The site on the chemotaxis protein CheW from Myxococcota posed a problem of mixed chemistry. A binder had to cover a nonpolar surface of valines, isoleucines and prolines while accommodating the exposed backbone, a histidine and the positively charged side chains around it.

Target sequence: MTSDIGSGIRSTSTAWDDEETPRRQEQLKLAGFFVGVGLYGIDIMRIKEVIQAAPYPIRPVPHAPAIIEGVITLRGVVIPVIDLRKRFNVEADEEWVPFNKLIIVSVKGRIVGLKVDRVLGELRVGADEVRPAPSMLSKSVGGEGEEFFSGVCKVGDDVVFVVHLEGLIVTGKRSG

Starting minibinder, 63 residues: GEEEFDELFERGLGEAGRENINNIVDIFAEASGDEDDEEYRREIRRALKRIYREIFRERLRRQ

Computed backbone of the complex, before any changes:
Amino acid sequence: MTSDIGSGIRSTSTAWDDEETPRRQEQLKLAGFFVGVGLYGIDIMRIKEVIQAAPYPIRPVPHAPAIIEGVITLRGVVIPVIDLRKRFNVEADEEWVPFNKLIIVSVKGRIVGLKVDRVLGELRVGADEVRPAPSMLSKSVGGEGEEFFSGVCKVGDDVVFVVHLEGLIVTGKRSG
Amino acid sequence: GEEEFDELFERGLGEAGRENINNIVDIFAEASGDEDDEEYRREIRRALKRIYREIFRERLRRQ
């Protein structure tokens, strides 16, 4: 047992008790965000920055794959944008459209923007509190899609789906 | 003229711009489900270069 002696529990009665150092549970820091009514999280270490979507017009690209809404320009760099509502096949929350955010991430060494309805903020969970995501949630449409979520956890009373960034891009076929 | 614009555009694009275009083409190809579709890659690259040219032209107009 590589033990969770995280709060300094000393159980032995001998004076030198084994020096099993309480091991703090590692925390996973997530950027929490909404897509529709669902609450999601991305490991903060994977995020380059978060920006408001409104100032950055998304330019359509002819023949773009369905999940790619288009491209934006950020400080002279062109960045493709994935609409997570379309990727997760969920209804957008139209109330939040003026507040939509772009979460800029690196996926396989390449920069992409994820358009989300709104950002909640930082969420902290113990890494051991993240449970495997049900595979049905990851394969909602489109056939051979990869898993969109690496796990699921609770923060307070909320269920949070932890995003698998690499899974967002992979598709088995060009399909609408 | 247009020749001067093309020269300025190509210098402004540079290696970094070309690499960015290549990265986006890779993303689009992977998301399309056929990474090795060279005709599709060429189409996307062409579309992206047009977008880069327009962005560059817009910047010149603001000066």

At the start, the binder's second helix laid I24 against target V78 and P80, and F28 against target V61, A64, P65 and I68. Its third helix ran past target P62 and H63, and binder D26 and E58 formed salt bridges with target R110 and R59, respectively. All structures and outcomes here were computed, and remain plausible but unmeasured predictions.

Replacing A with H at position 31 merited a look, because it improved predicted binding. In the second helix, alanine had touched target P65 and I67. Histidine kept both and added a hydrogen bond to the backbone of target I169, so its longer reach may have helped. Binder E30 meanwhile switched its salt bridge from target K108 to R110. This candidate became the current lead.

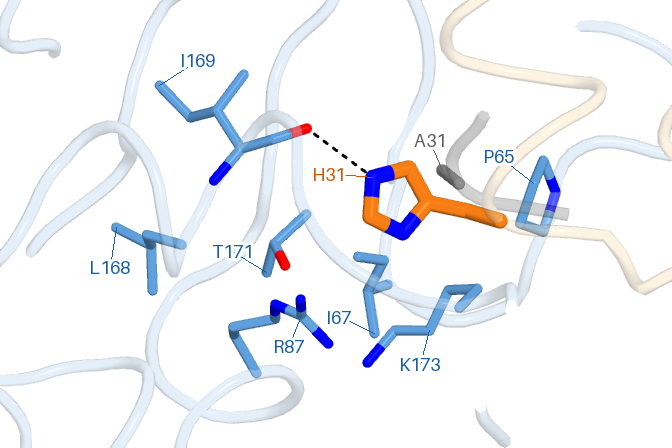
A to H at position 31, with the old side chain gray, the new one orange, and target residues including P65, I67 and I169 blue. Only one of the repeated predictions is pictured each time, with dashes for its possible hydrogen bonds; some don't hold up in repeat predictions, and the text doesn't count them.

The binder was changed by F to L at position 5, N to S at position 23 and Y to F at position 52, and predicted binding suffered. Position 5 had no lasting target contact in either form. S23 lost asparagine's hydrogen bond to the backbone of target G109, while F52 stayed against target V78 but lacked the hydroxyl to bond with its backbone. This candidate alone could not apportion the blame.

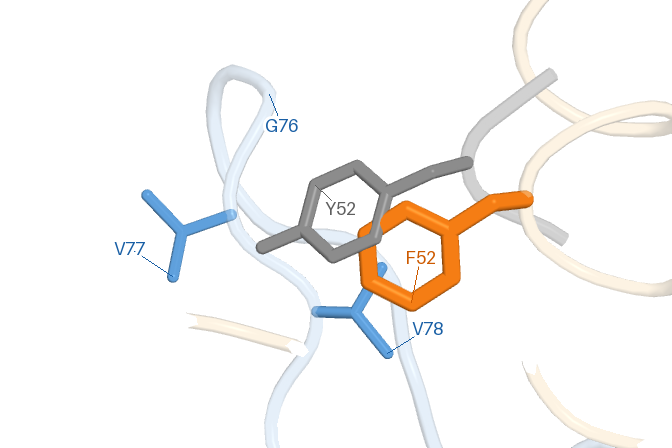
Y to F at position 52, beside target G76, V77 and V78.

N to Y at position 23 rendered the binder less potent in the prediction. Tyrosine still leaned on target R110, and exchanged the hydrogen bond to G109 for packing and a backbone hydrogen bond at target I111. The contacts did not explain the loss, although the bulky ring may have fitted poorly.

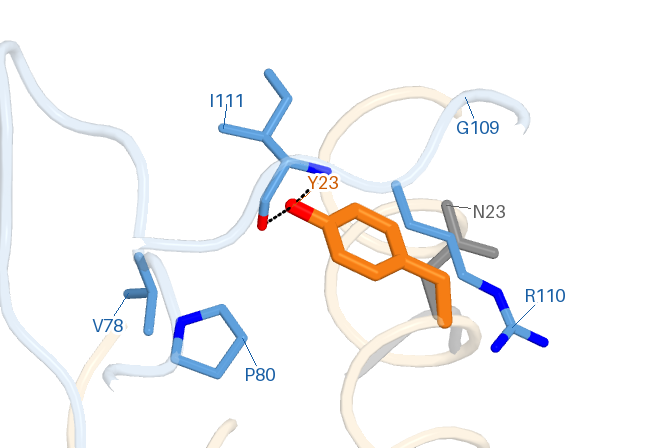
N to Y at position 23, near target G109, R110 and I111.

The form with only N to S at position 23 was predicted to perform on a par with the current lead. The shorter serine merely grazed target G109 and R110. The asparagine's hydrogen bond thus seemed dispensable, and the earlier triple loss probably involved the other replacements or their combination.

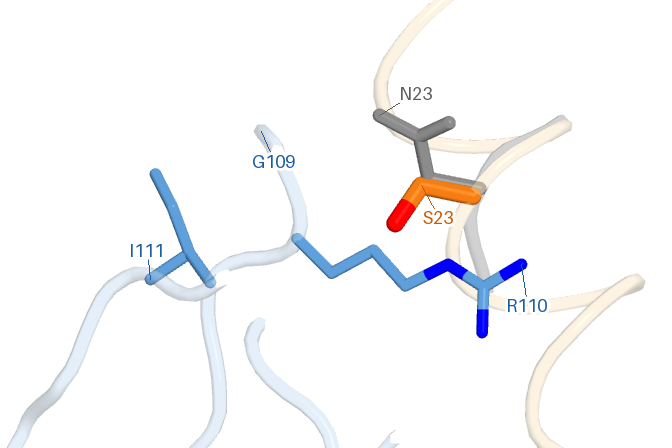
N to S at position 23, near target G109, R110 and I111.

The R to Y change at position 59 hurt modelled binding. This arginine, in the binder's third helix, had only brushed target R75 and G76, and tyrosine found no lasting partner. Such sparse contacts left the result unexplained.

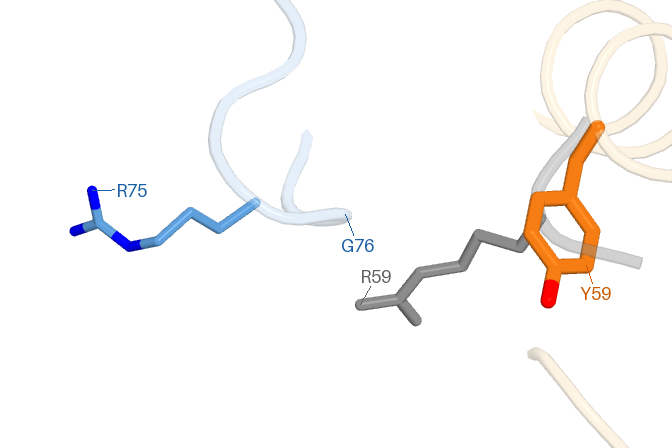
R to Y at binder position 59, with target R75 and G76.

The candidate with E to D at position 30, E to Q at position 43 and Y to R at position 52 was expected to bind less tightly than the current lead. D30 kept the salt bridge to target R110 and added a backbone hydrogen bond with T171, while position 43 still skimmed target H63. R52 lay against target V78 without tyrosine's hydrogen bond. A charge beside that valine may have been costly, but no replacement was isolated.

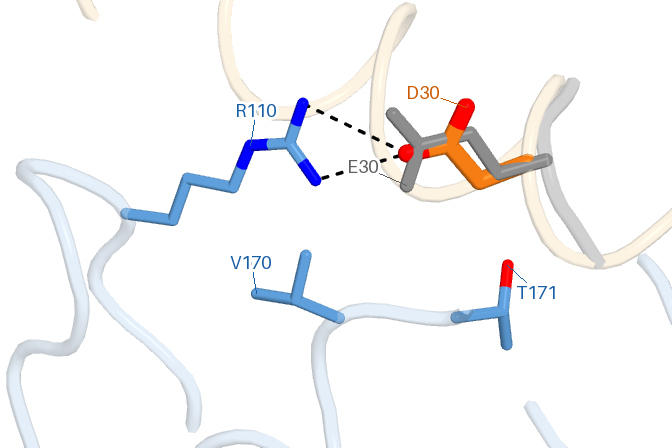
E to D at position 30, near target R110, V170 and T171.

E to M at position 30 deserved attention, as it improved computed binding. Glutamate's salt bridge with target R110 gave way to methionine packing against target V170. Exposed salt bridges compete with water, so a flexible nonpolar chain plausibly earned more here. The current lead now carried H31 and M30.

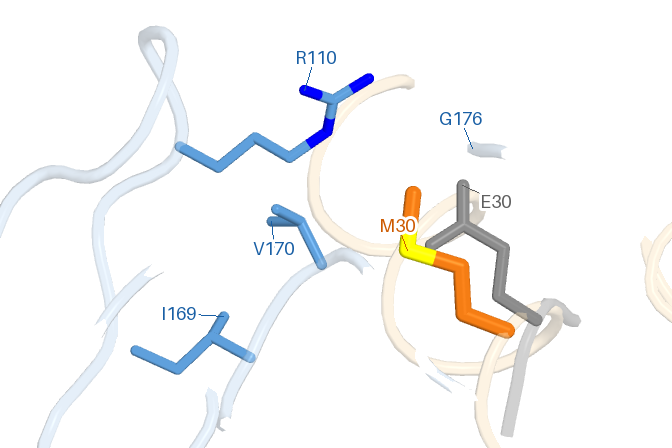
E to M at position 30, near target R110, I169 and V170.

The binder was altered by I to V at position 27, and a large predicted impairment followed. Valine touched the same target residues, R110 and V112, so the partners alone did not explain it. Being one carbon smaller, it may have left a gap under the middle of the second helix.

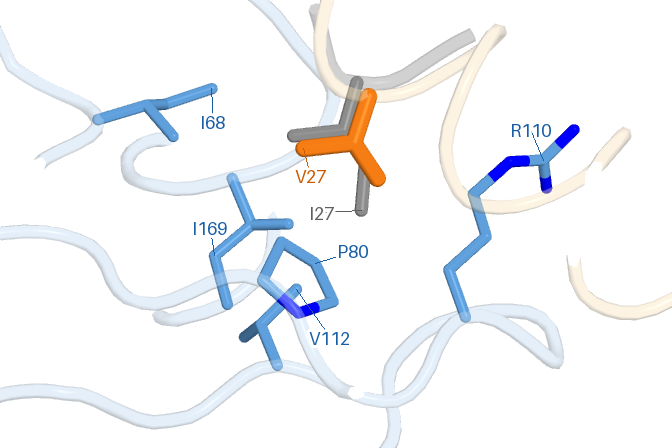
I to V at position 27, among target P80, R110, V112 and I169.

I to L at position 44 made the binder far less potent in the model. In the third helix, isoleucine had lightly touched target V61 and P62, whereas leucine settled against H63. Elsewhere, contacts formed with target P62, P80 and I169 and were lost at target G109, R174 and R59. The different branching may have shifted how the helices sat.

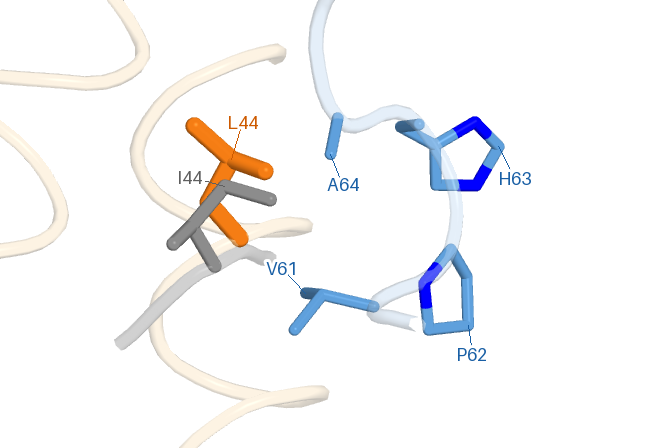
I to L at position 44, beside target V61, P62, H63 and A64.

The form with H to V at position 31, D to L at position 34 and Y to F at position 52 was predicted to outperform the current lead. V31 retained target P65 and I67, packed against I169 and made a backbone-to-backbone hydrogen bond with it. Loop position 34 had no persistent target contact before or after, and F52 again kept its packing on target V78 without the hydrogen bond. Valine plausibly suited its nonpolar neighbours, but the credit belonged to the set, and all three were carried forward with M30.

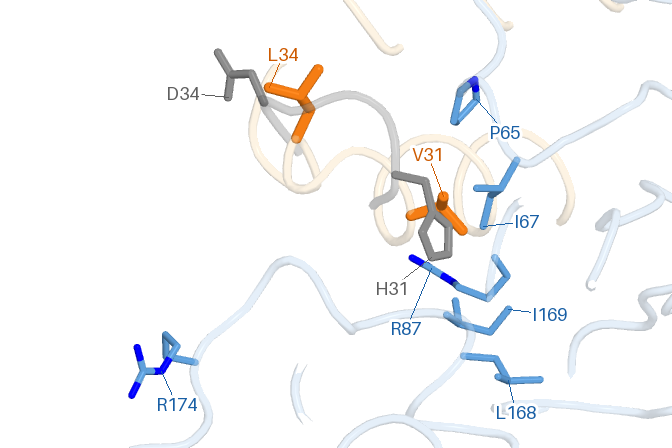
H to V at position 31 and D to L at position 34, with target P65, I67, I169 and R174.

The S to A change at position 32 was neutral for predicted binding. Both side chains only skirted target P65, and alanine also grazed T171, suggesting that the hydroxyl contributed little. Serine stayed.

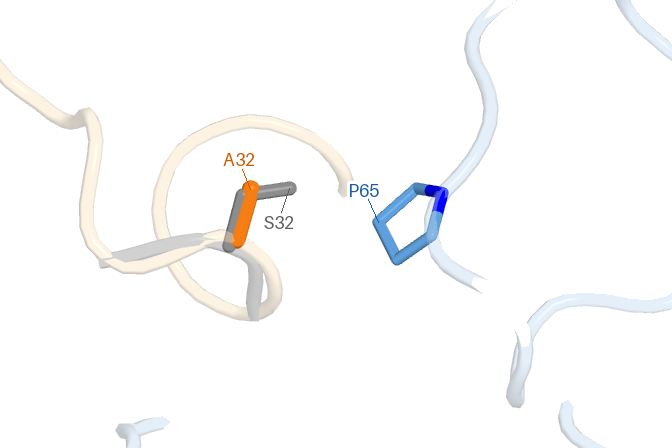
S to A at position 32, beside target P65.

With I to L at position 27, the complex was computed to be less tight than that of the current lead. Leucine kept target V112 and reached P80 and I169, but left R110, while binder M30 lost target K108. Together with the valine result, this suggested that both the size and the shape of isoleucine mattered.

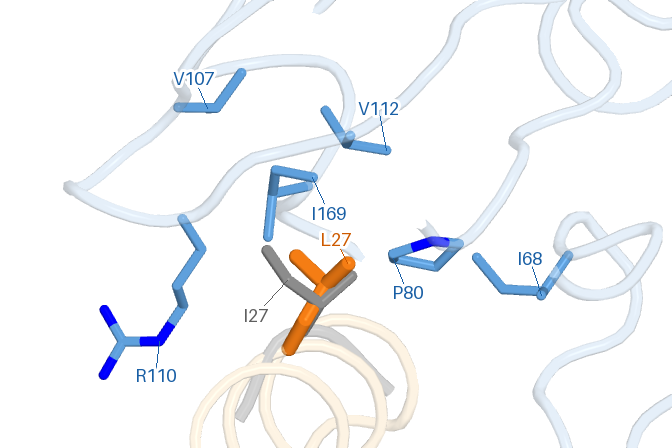
I to L at position 27, among target P80, R110, V112 and I169.

N to S at position 23 was worth a second look, because it left predicted binding unmoved in this newer lead too. Asparagine had rested on target R110, whereas serine only brushed R110 and I111. Close contact here again appeared optional, and N23 was retained.

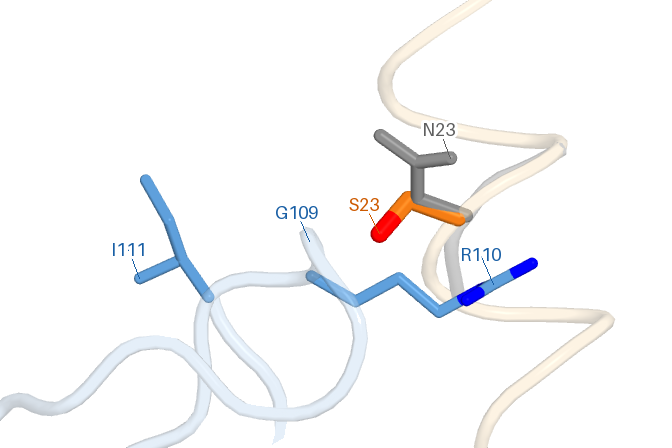
N to S at position 23, with target G109, R110 and I111.

The binder received N to E at position 22, F to I at position 28 and E to L at position 43, with no net effect on modelled binding. Position 22 had no stable target partner either way. I28 held target V61, A64 and I68 but lost P65, while L43 turned a glancing contact with target H63 into packing. The replacements could have been individually neutral or have offset one another.

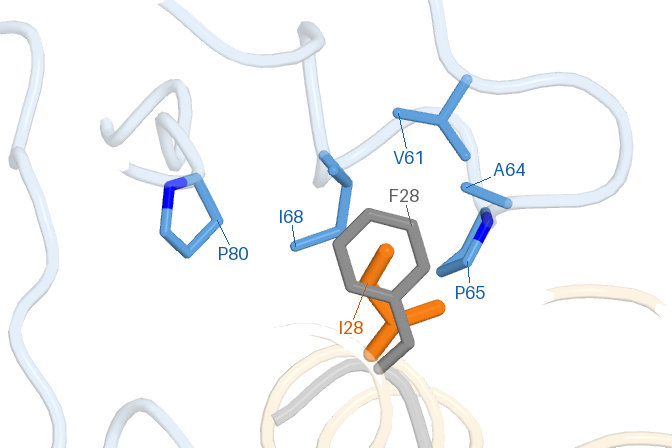
F to I at position 28, among target V61, A64, P65 and I68.

Alone, E to L at position 43 rendered the binder neither more nor less potent in the prediction. Leucine again lay against target H63, which glutamate had scarcely reached, but covering more of that histidine apparently brought little.

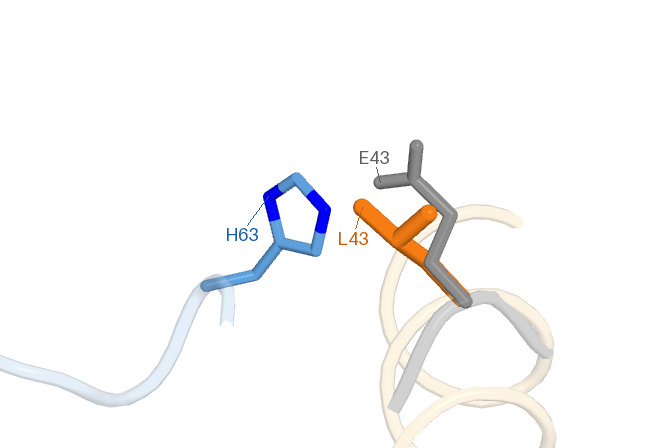
E to L at position 43, beside target H63.

The form with only F to I at position 28 was computed to perform about as well as the current lead. Isoleucine kept the ring's partners except target P65, while binder I27, V31 and S32 gained contacts with target P80, I68 and P65, respectively. These neighbours may have compensated for the smaller side chain. F28 was kept.

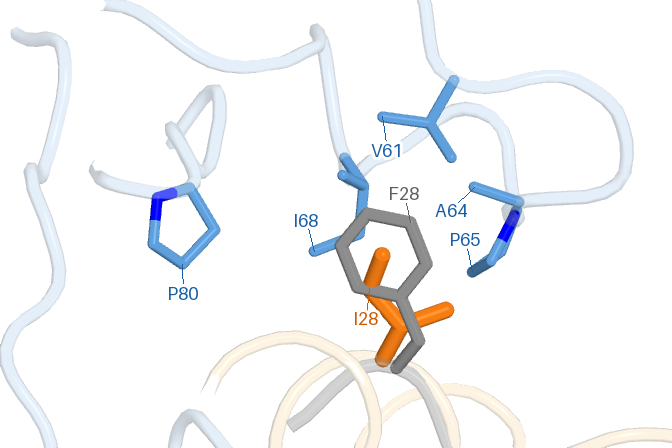
F to I at position 28, with target V61, A64, P65, I68 and P80.

The best design overall carried E to M at position 30, A to V at position 31, D to L at position 34 and Y to F at position 52. It was predicted to bind far better than the start, with a confidently modelled interface.

Final sequence: GEEEFDELFERGLGEAGRENINNIVDIFAMVSGLEDDEEYRREIRRALKRIFREIFRERLRRQ

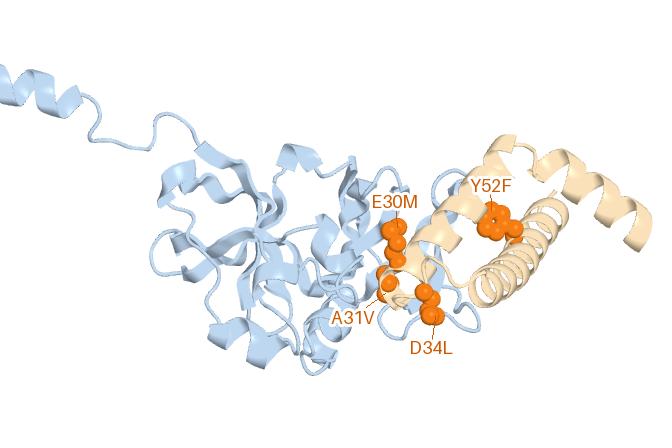
The final complex, with the target pale blue, the binder pale orange and the side chains that differ from the start as orange spheres.

The predictions favored a largely nonpolar face on the binder's second helix: I24 over target V78 and P80, isoleucine specifically at 27, phenylalanine or isoleucine at 28, and methionine at 30 against target K108, R110 and I169. At 31 they favored a residue that reached target I169 while holding P65 and I67. On the third helix, they preferred isoleucine at 44 and accepted an aromatic ring at 52 beside target V78. Backbone hydrogen bonds from binder N20 and Y40 to target V78 and H63, and the salt bridges of binder D26 and E58, framed the interface but were never varied. The predictions argued most strongly against valine at 27 and leucine at 44, conservative as both looked, and also against leucine at 27 and tyrosine at binder positions 23 and 59.